Researcher: The target is 2-amino-4-hydroxy-6-hydroxymethyldihydropteridine pyrophosphokinase from Betaproteobacteria, possibly just one domain of it. The site is a helix and its neighbouring loops, and the binder is a 65-residue miniprotein.

Target sequence: MRCFVALGANLGDPVATVKAALAALRELPQMELVTASSLYRTAPVGLTPGLTDQPDFINAVVEMSTVLPAPIFLAELFAIEARFGRQRDFATPVPNAPRTLDLDLLLYGDLVSHDVQLTLPHPRLHERAFVLAPLAEIAPQLVVSGMGAVSALLAKCAGQQIERLGP

Starting binder: HHHHGYSEAEAIALAERLLRLIVEKLNNGFIDAGQINYFIETFEDYAEDSPELLQRLRDFLEARQ

This is the structural model for those sequences.
């Protein structure tokens, strides 16, 4: 099954974090990392006064091939995030720990899912240049079910500043 | 009984893999209740033909409250 995963980090050394997450994804059994995008840098959204000290985000997208069912693949992504200190406490809605790594399942083949815990295609991928630019880099012909061609979606995000980084 | 084309042995192996992930997550602190319940339900579906695996999760959950 052809899958796409978005990686994001902005705390500590986010380039090192994204690279370590890519290495962790390569080590997962019954999965193959087929292609990884370049790294991309984006400024923090909403440069509100007093919040201008937020670090830039480093983003990438990977294509994976797996025989794992989508829910079990998602559980593996969640386990990798946890290794980088991602904690969620819904009894205390204000997070106290900074989020070090985000892994988002964007697509799992052509699967359309409306499960609240496994929404596919990812509901916001069409709004985000930091997802669409790396996705268009590695899968330029991709058409997303219910959303259209990745190239057309990316064109609608032209106002979002994003910088492709070198190797 | 088949799970989307998996054999019983394949379904049990997937259930065992998911059980390890659930146990690891529950041992490592605060948890999104909706997400962990989703993985428990998924586990129970794949483990439906393994009373042993179902009991292992129940025993673990009872031990930790």

How do they meet?

Modeller: All the structures and binding changes here are computed predictions, not measurements. The binder's first helix lies along the target helix carrying Ile72, Ala75, Glu76 and Phe78. Its second helix covers target Pro71 and reaches the loop containing Gln117 and Leu118.

Researcher: The first step is F39E, in the binder's second helix. What is its expected effect on binding?

Modeller: Likely much improved over the start. Phe39 rests against target Leu74, Ala75 and Phe78, whereas Glu39 touches only Ala75. Elsewhere, binder Glu24 gains a salt bridge to target Arg83, binder Tyr38 a hydrogen bond to Asp115, and binder Lys25 a contact with Ala79, while binder Thr42 leaves Pro71. Removing the bulky ring may let the helices settle more favorably. F39E is carried forward as the best design so far.

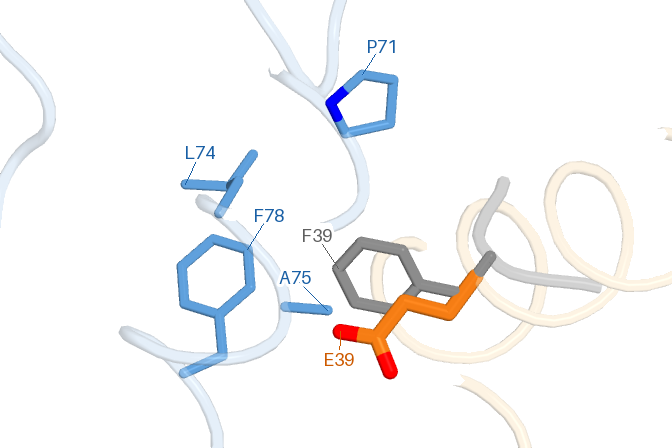
F39E beside target Pro71, Leu74, Ala75 and Phe78, with the old side chain gray, the new one orange and target residues blue. The close-ups each come from a single predicted structure, whose polar contacts are dashed; the text follows the consensus of the predictions, so the two can differ.

Researcher: Does adding F30I, in the loop between the binder's first two helices, make the association less stable?

Modeller: No, predicted stability is about the same. Isoleucine touches target Ala82 as phenylalanine does, and binder Leu18 picks up target Ile72. The ring seems dispensable here, but with no clear gain, Phe30 stays.

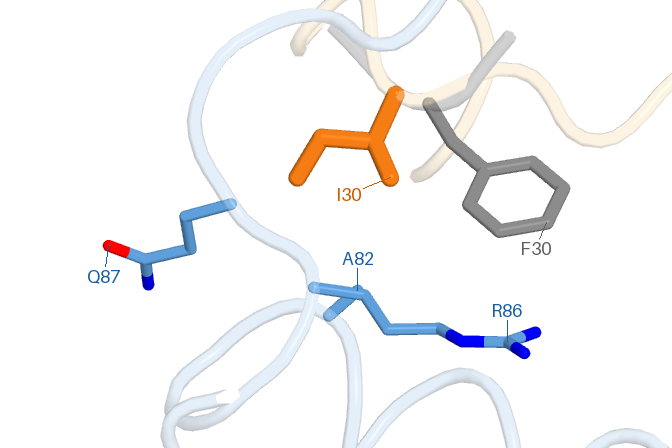
F30I with target Ala82, Arg86 and Gln87.

Researcher: Would you expect F30Y to destabilise the complex?

Modeller: No, stability likely stays the same. The contact with target Ala82 gives way to glancing ones with Phe78 and Ala82, and binder Glu24 loses its bridge to target Arg83. This position appears to tolerate different large side chains. The mutation is not kept.

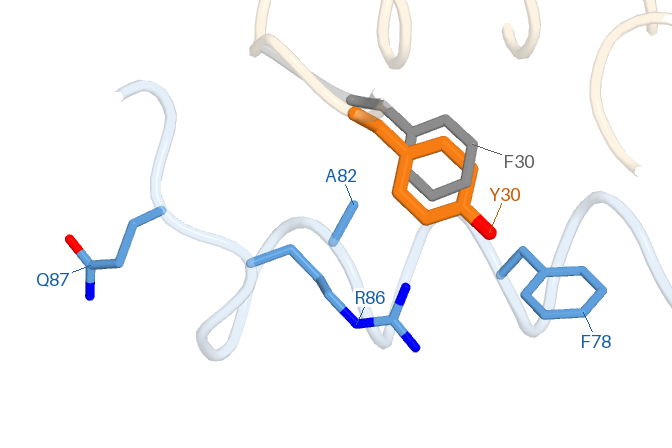
F30Y with target Phe78, Ala82, Arg86 and Gln87.

Researcher: How should G29T, in the same loop, compare with the best design so far?

Modeller: Binding is likely much impaired. Gly29 has no lasting contact with the target, yet the threonine variant cannot be placed on it reliably. Contacts don't explain this; perhaps the turn needs a backbone shape that glycine adopts easily and branched threonine resists.

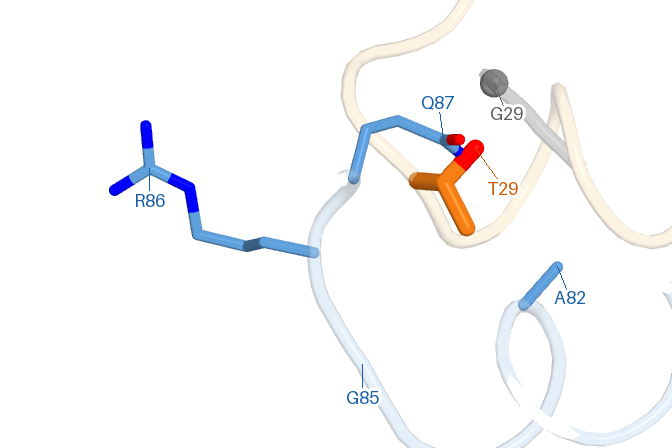
G29T overlaid on the earlier design's pose, with target Ala82, Gly85, Arg86 and Gln87.

Researcher: Does L14K, in the binder's first helix, make the association less stable?

Modeller: Yes, it is predicted to be far less stable. Leu14 sits against target Pro69 and Ile72, and with lysine no dependable arrangement emerges. Covering that nonpolar patch with a charged group is probably costly.

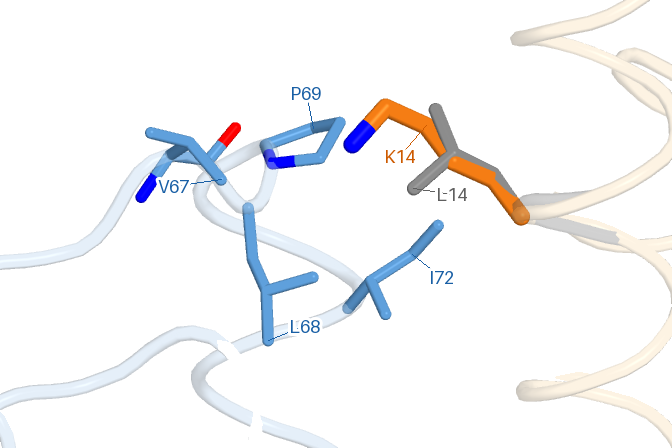
L14K overlaid on the earlier design's pose, with target Val67, Leu68, Pro69 and Ile72.

Researcher: Would you expect L21N, further along that helix, to destabilise the complex?

Modeller: Yes, the complex is likely destabilised. Leu21 lies against target Ala75 and Glu76, and asparagine trades that packing for a hydrogen bond to Glu76. The bond apparently fails to repay the lost nonpolar contact, perhaps because both partners already bond well with water.

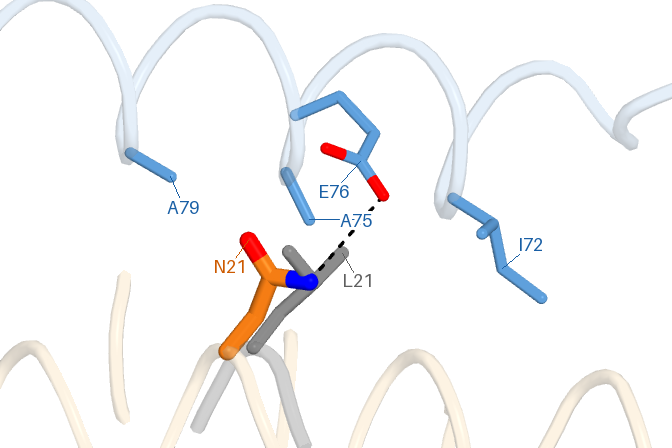
L21N with target Ile72, Ala75, Glu76 and Ala79.

Researcher: What is the expected outcome of K25M, a helical turn further on?

Modeller: Binding is likely much improved. Lys25 touches target Phe78 and Ala79 and hydrogen-bonds to the Ala75 backbone. Methionine gives up the bond but keeps the packing, probably sparing the cost of a charge on a hydrophobic surface. Binder Leu18, Asn28 and Gln35 also gain contacts with target Ile72, Ala82 and Gln117, respectively. The best design so far now carries F39E and K25M.

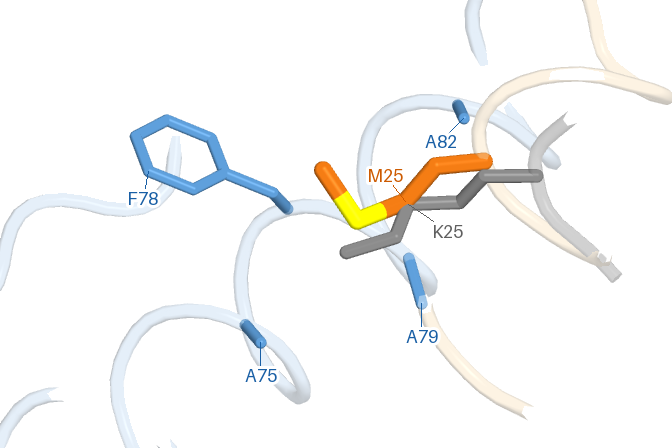
K25M with target Ala75, Phe78, Ala79 and Ala82.

Researcher: On that background, does R17Y in the first helix make the association less stable?

Modeller: Yes, far less stable in the prediction. Arg17 hydrogen-bonds to target Gln30 and the Pro29 backbone, leans on Pro29 and Leu68, and forms a salt bridge with Glu76. With tyrosine, the binder's placement becomes uncertain. A rigid, neutral ring presumably cannot reproduce that network.

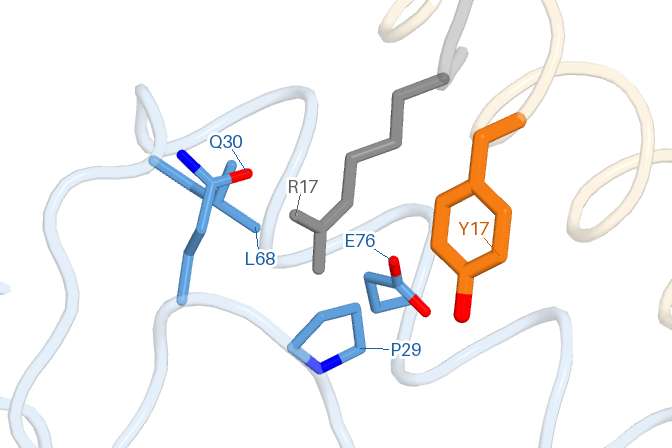
R17Y overlaid on the earlier design's pose, with target Pro29, Gln30, Leu68 and Glu76.

Researcher: Would you expect Y38G, in the second helix, to destabilise the complex?

Modeller: Yes, it is likely greatly destabilised. Tyr38 covers target Pro71, Gln117 and Leu118 and hydrogen-bonds to Asp115, while the glycine variant finds no convincing fit. Glycine removes the whole side chain and may also loosen the helix.

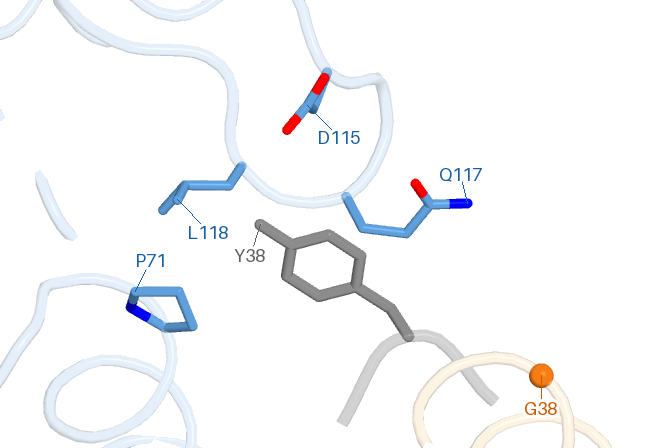
Y38G overlaid on the earlier design's pose, with target Pro71, Asp115, Gln117 and Leu118.

Researcher: The next step is N28S, at the end of the first helix. What is expected for binding?

Modeller: Likely much impaired. Asn28 rests on target Ala82, which the shorter serine only grazes. Binder Phe30 moves from target Phe78 to Gly85 and Arg86, and binder Gln35 loses its packing against Phe78 and Gln117. Asparagine may help position the adjoining binder loop.

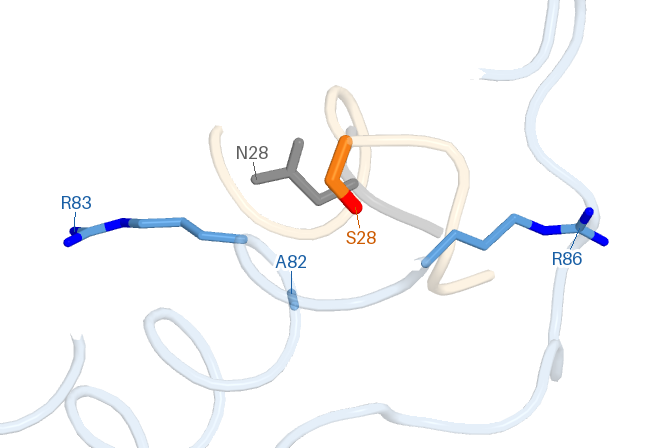
N28S with target Ala82, Arg83 and Arg86.

Researcher: Does Y6S, in the loop before the first helix, make the association less stable?

Modeller: Yes, computed stability falls sharply. Tyr6 touches target Pro69, whereas serine makes no persistent contact, and the binder shifts. Target Phe78 exchanges binder Phe30 and Gln35 for Ile31 and Ile36, and binder Asn28 leaves target Ala82. A small polar residue here may unsettle how the whole binder sits.

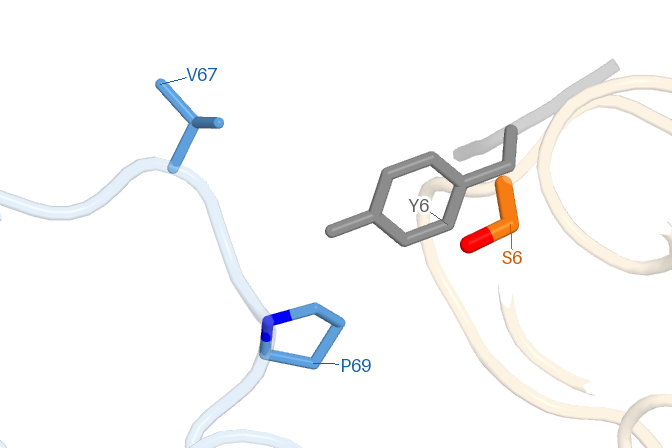
Y6S with target Val67 and Pro69.

Researcher: Would you expect L14N, back in the first helix, to destabilise the complex?

Modeller: Yes, likely by a large margin. Asparagine still touches target Pro69 and Ile72, but binder Phe30 and Gln35 come away from target Phe78, and Gln35 stops packing against Gln117. Together with L14K, this suggests that reaching the patch is not enough: the side chain should be hydrophobic.

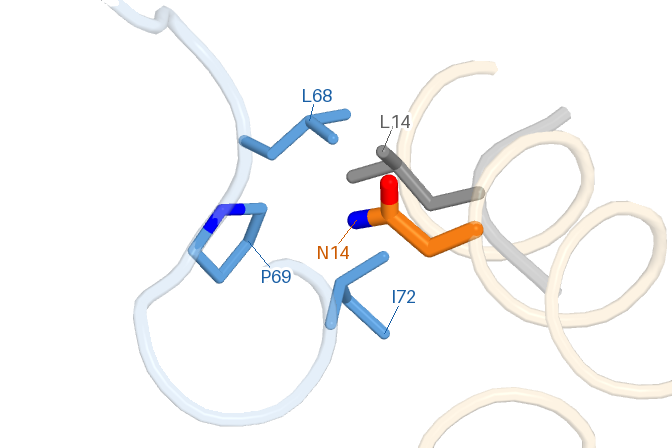
L14N with target Leu68, Pro69 and Ile72.

Researcher: How should E24R, in the same helix, compare with the best design so far?

Modeller: Binding is likely far weaker. Glu24 touches target Ala79 and pairs with Arg83, while arginine holds neither, plausibly because the positive charges repel. The binder shifts, and its Leu18, Asn28 and Phe30 lose their contacts. New ones, including a salt bridge from binder Glu39 to target Arg88, do not appear to compensate.

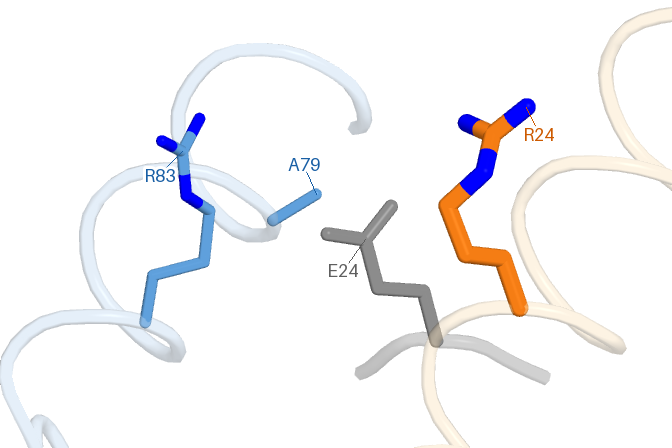
E24R with target Ala79 and Arg83.

Researcher: Does E39K, in the second helix, make the association less stable?

Modeller: Yes, the modelled association is much less stable. Lysine keeps glutamate's contact with target Ala75 and adds Phe78. Binder Gln35 gains hydrogen bonds to target Gln117, but binder Leu18 and Thr42 lose Ile72 and Pro71. Both lysine and the original phenylalanine reach Phe78 and fare worse than glutamate, so crowding may matter. Negative charge may help too, although Glu39 has no salt bridge to the target in the best design so far.

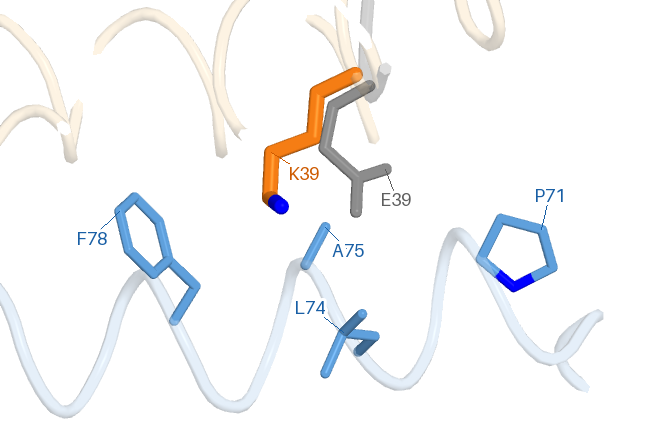
E39K with target Pro71, Leu74, Ala75 and Phe78.

Researcher: Would you expect Y46F, further along that helix, to destabilise the complex?

Modeller: Yes, it is likely strongly destabilised. Both rings lie against target Pro69 and Ile72, so local contacts don't explain why the hydroxyl matters. Further away, binder Leu18 loses Ile72, and binder Ile31 and Ile36 replace Phe30 and Gln35 on target Phe78, suggesting an indirect effect on the fit.

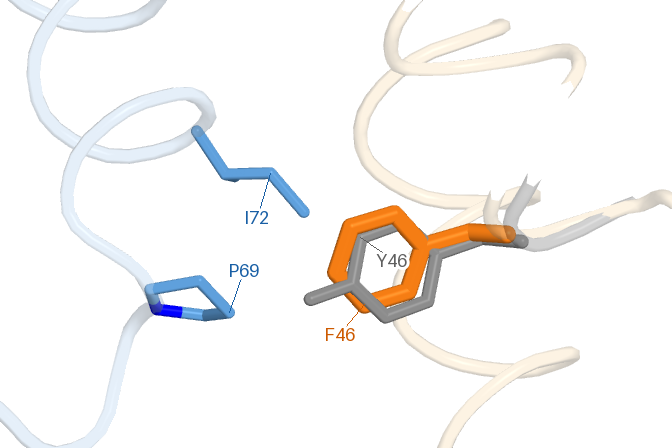
Y46F with target Pro69 and Ile72.

Researcher: What is the expected outcome of M25D, in the first helix?

Modeller: Binding is likely much impaired. Met25 spans target Phe78 and Ala79, but aspartate reaches only Ala79. Among other rearrangements, binder Glu24 loses its bridge to target Arg83, and binder Phe30 moves from Phe78 to Arg86. Methionine outperforms both lysine and aspartate, which points to a preference for a long, uncharged side chain.

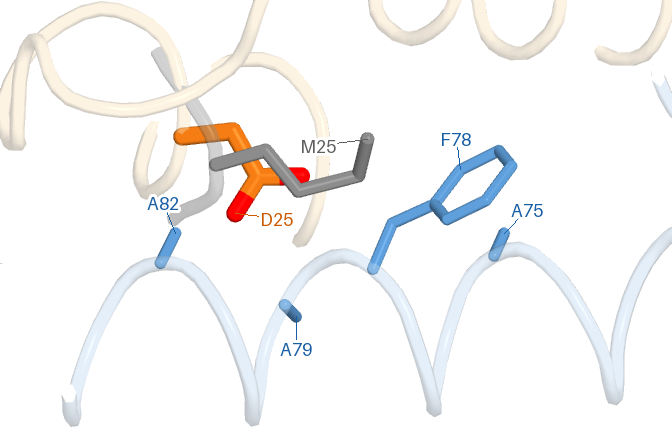
M25D with target Ala75, Phe78, Ala79 and Ala82.

Researcher: Does R17L, also in the first helix, make the association less stable?

Modeller: Yes, predicted stability drops greatly, and the variant has no reliable placement. Leucine cannot supply arginine's hydrogen bonds to target Pro29 and Gln30 or its salt bridge to Glu76. As with tyrosine, hydrophobic bulk seems a poor substitute for those polar interactions.

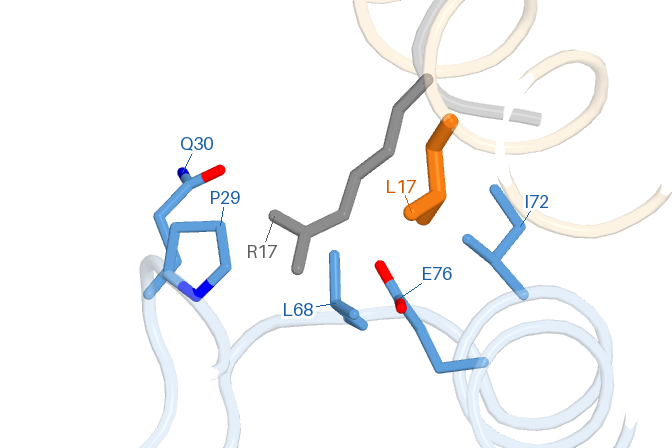
R17L overlaid on the earlier design's pose, with target Pro29, Gln30, Leu68, Ile72 and Glu76.

Researcher: Would you expect Y6L, in the binder's opening loop, to destabilise the complex?

Modeller: No, stability likely stays about the same. Leucine loses tyrosine's contact with target Pro69, and binder Leu18 leaves target Ile72. Since serine also loses Pro69, that contact alone cannot explain Y6S. Bulk or hydrophobicity may instead support the binder's own shape. Tyr6 stays.

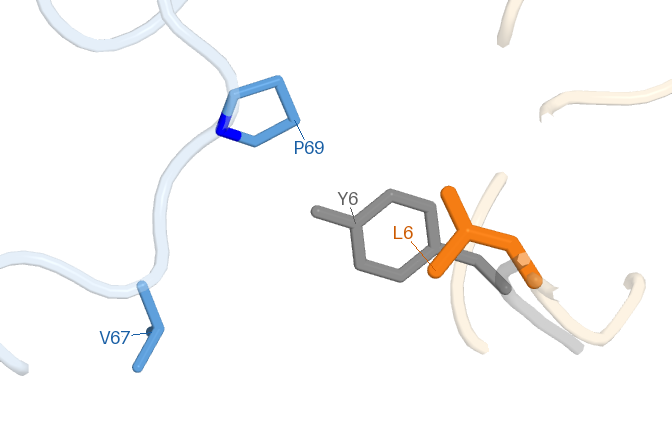
Y6L with target Val67 and Pro69.

Researcher: Which design is best overall?

Modeller: The one carrying F39E and K25M. It is predicted to bind far better than the start, and its interface is modelled with confidence.

Final binder: HHHHGYSEAEAIALAERLLRLIVEMLNNGFIDAGQINYEIETFEDYAEDSPELLQRLRDFLEARQ

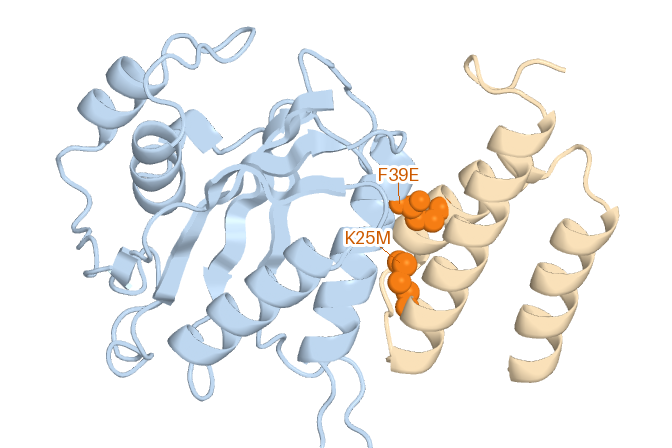
The final complex, with the target pale blue, the binder pale orange and the side chains changed by F39E and K25M as orange spheres.

Researcher: What does this target want from a binder?

Modeller: The predictions favor hydrophobic side chains along the binder's first helix: Leu14 against target Pro69 and Ile72, Leu21 against Ala75 and Glu76, and Met25 against Phe78 and Ala79. Complementary charges flank them, with binder Arg17 meeting target Glu76 and binder Glu24 meeting target Arg83.

On the second helix, they favor Tyr38 against target Pro71 and the Asp115 loop, Tyr46 with its hydroxyl intact over Pro69 and Ile72, and glutamate at position 39 over phenylalanine or lysine. Binder Asn28 and Gly29 are best preserved at the turn, while positions 6 and 30 tolerate the other large side chains tried.

They disfavor polar or charged replacements at binder positions 14, 21 and 25, loss of Arg17 or Tyr38, a reversed charge at 24, and serine at 6. Each mutation is best judged across the whole interface, since a side chain can lose contacts of its own while predicted binding improves.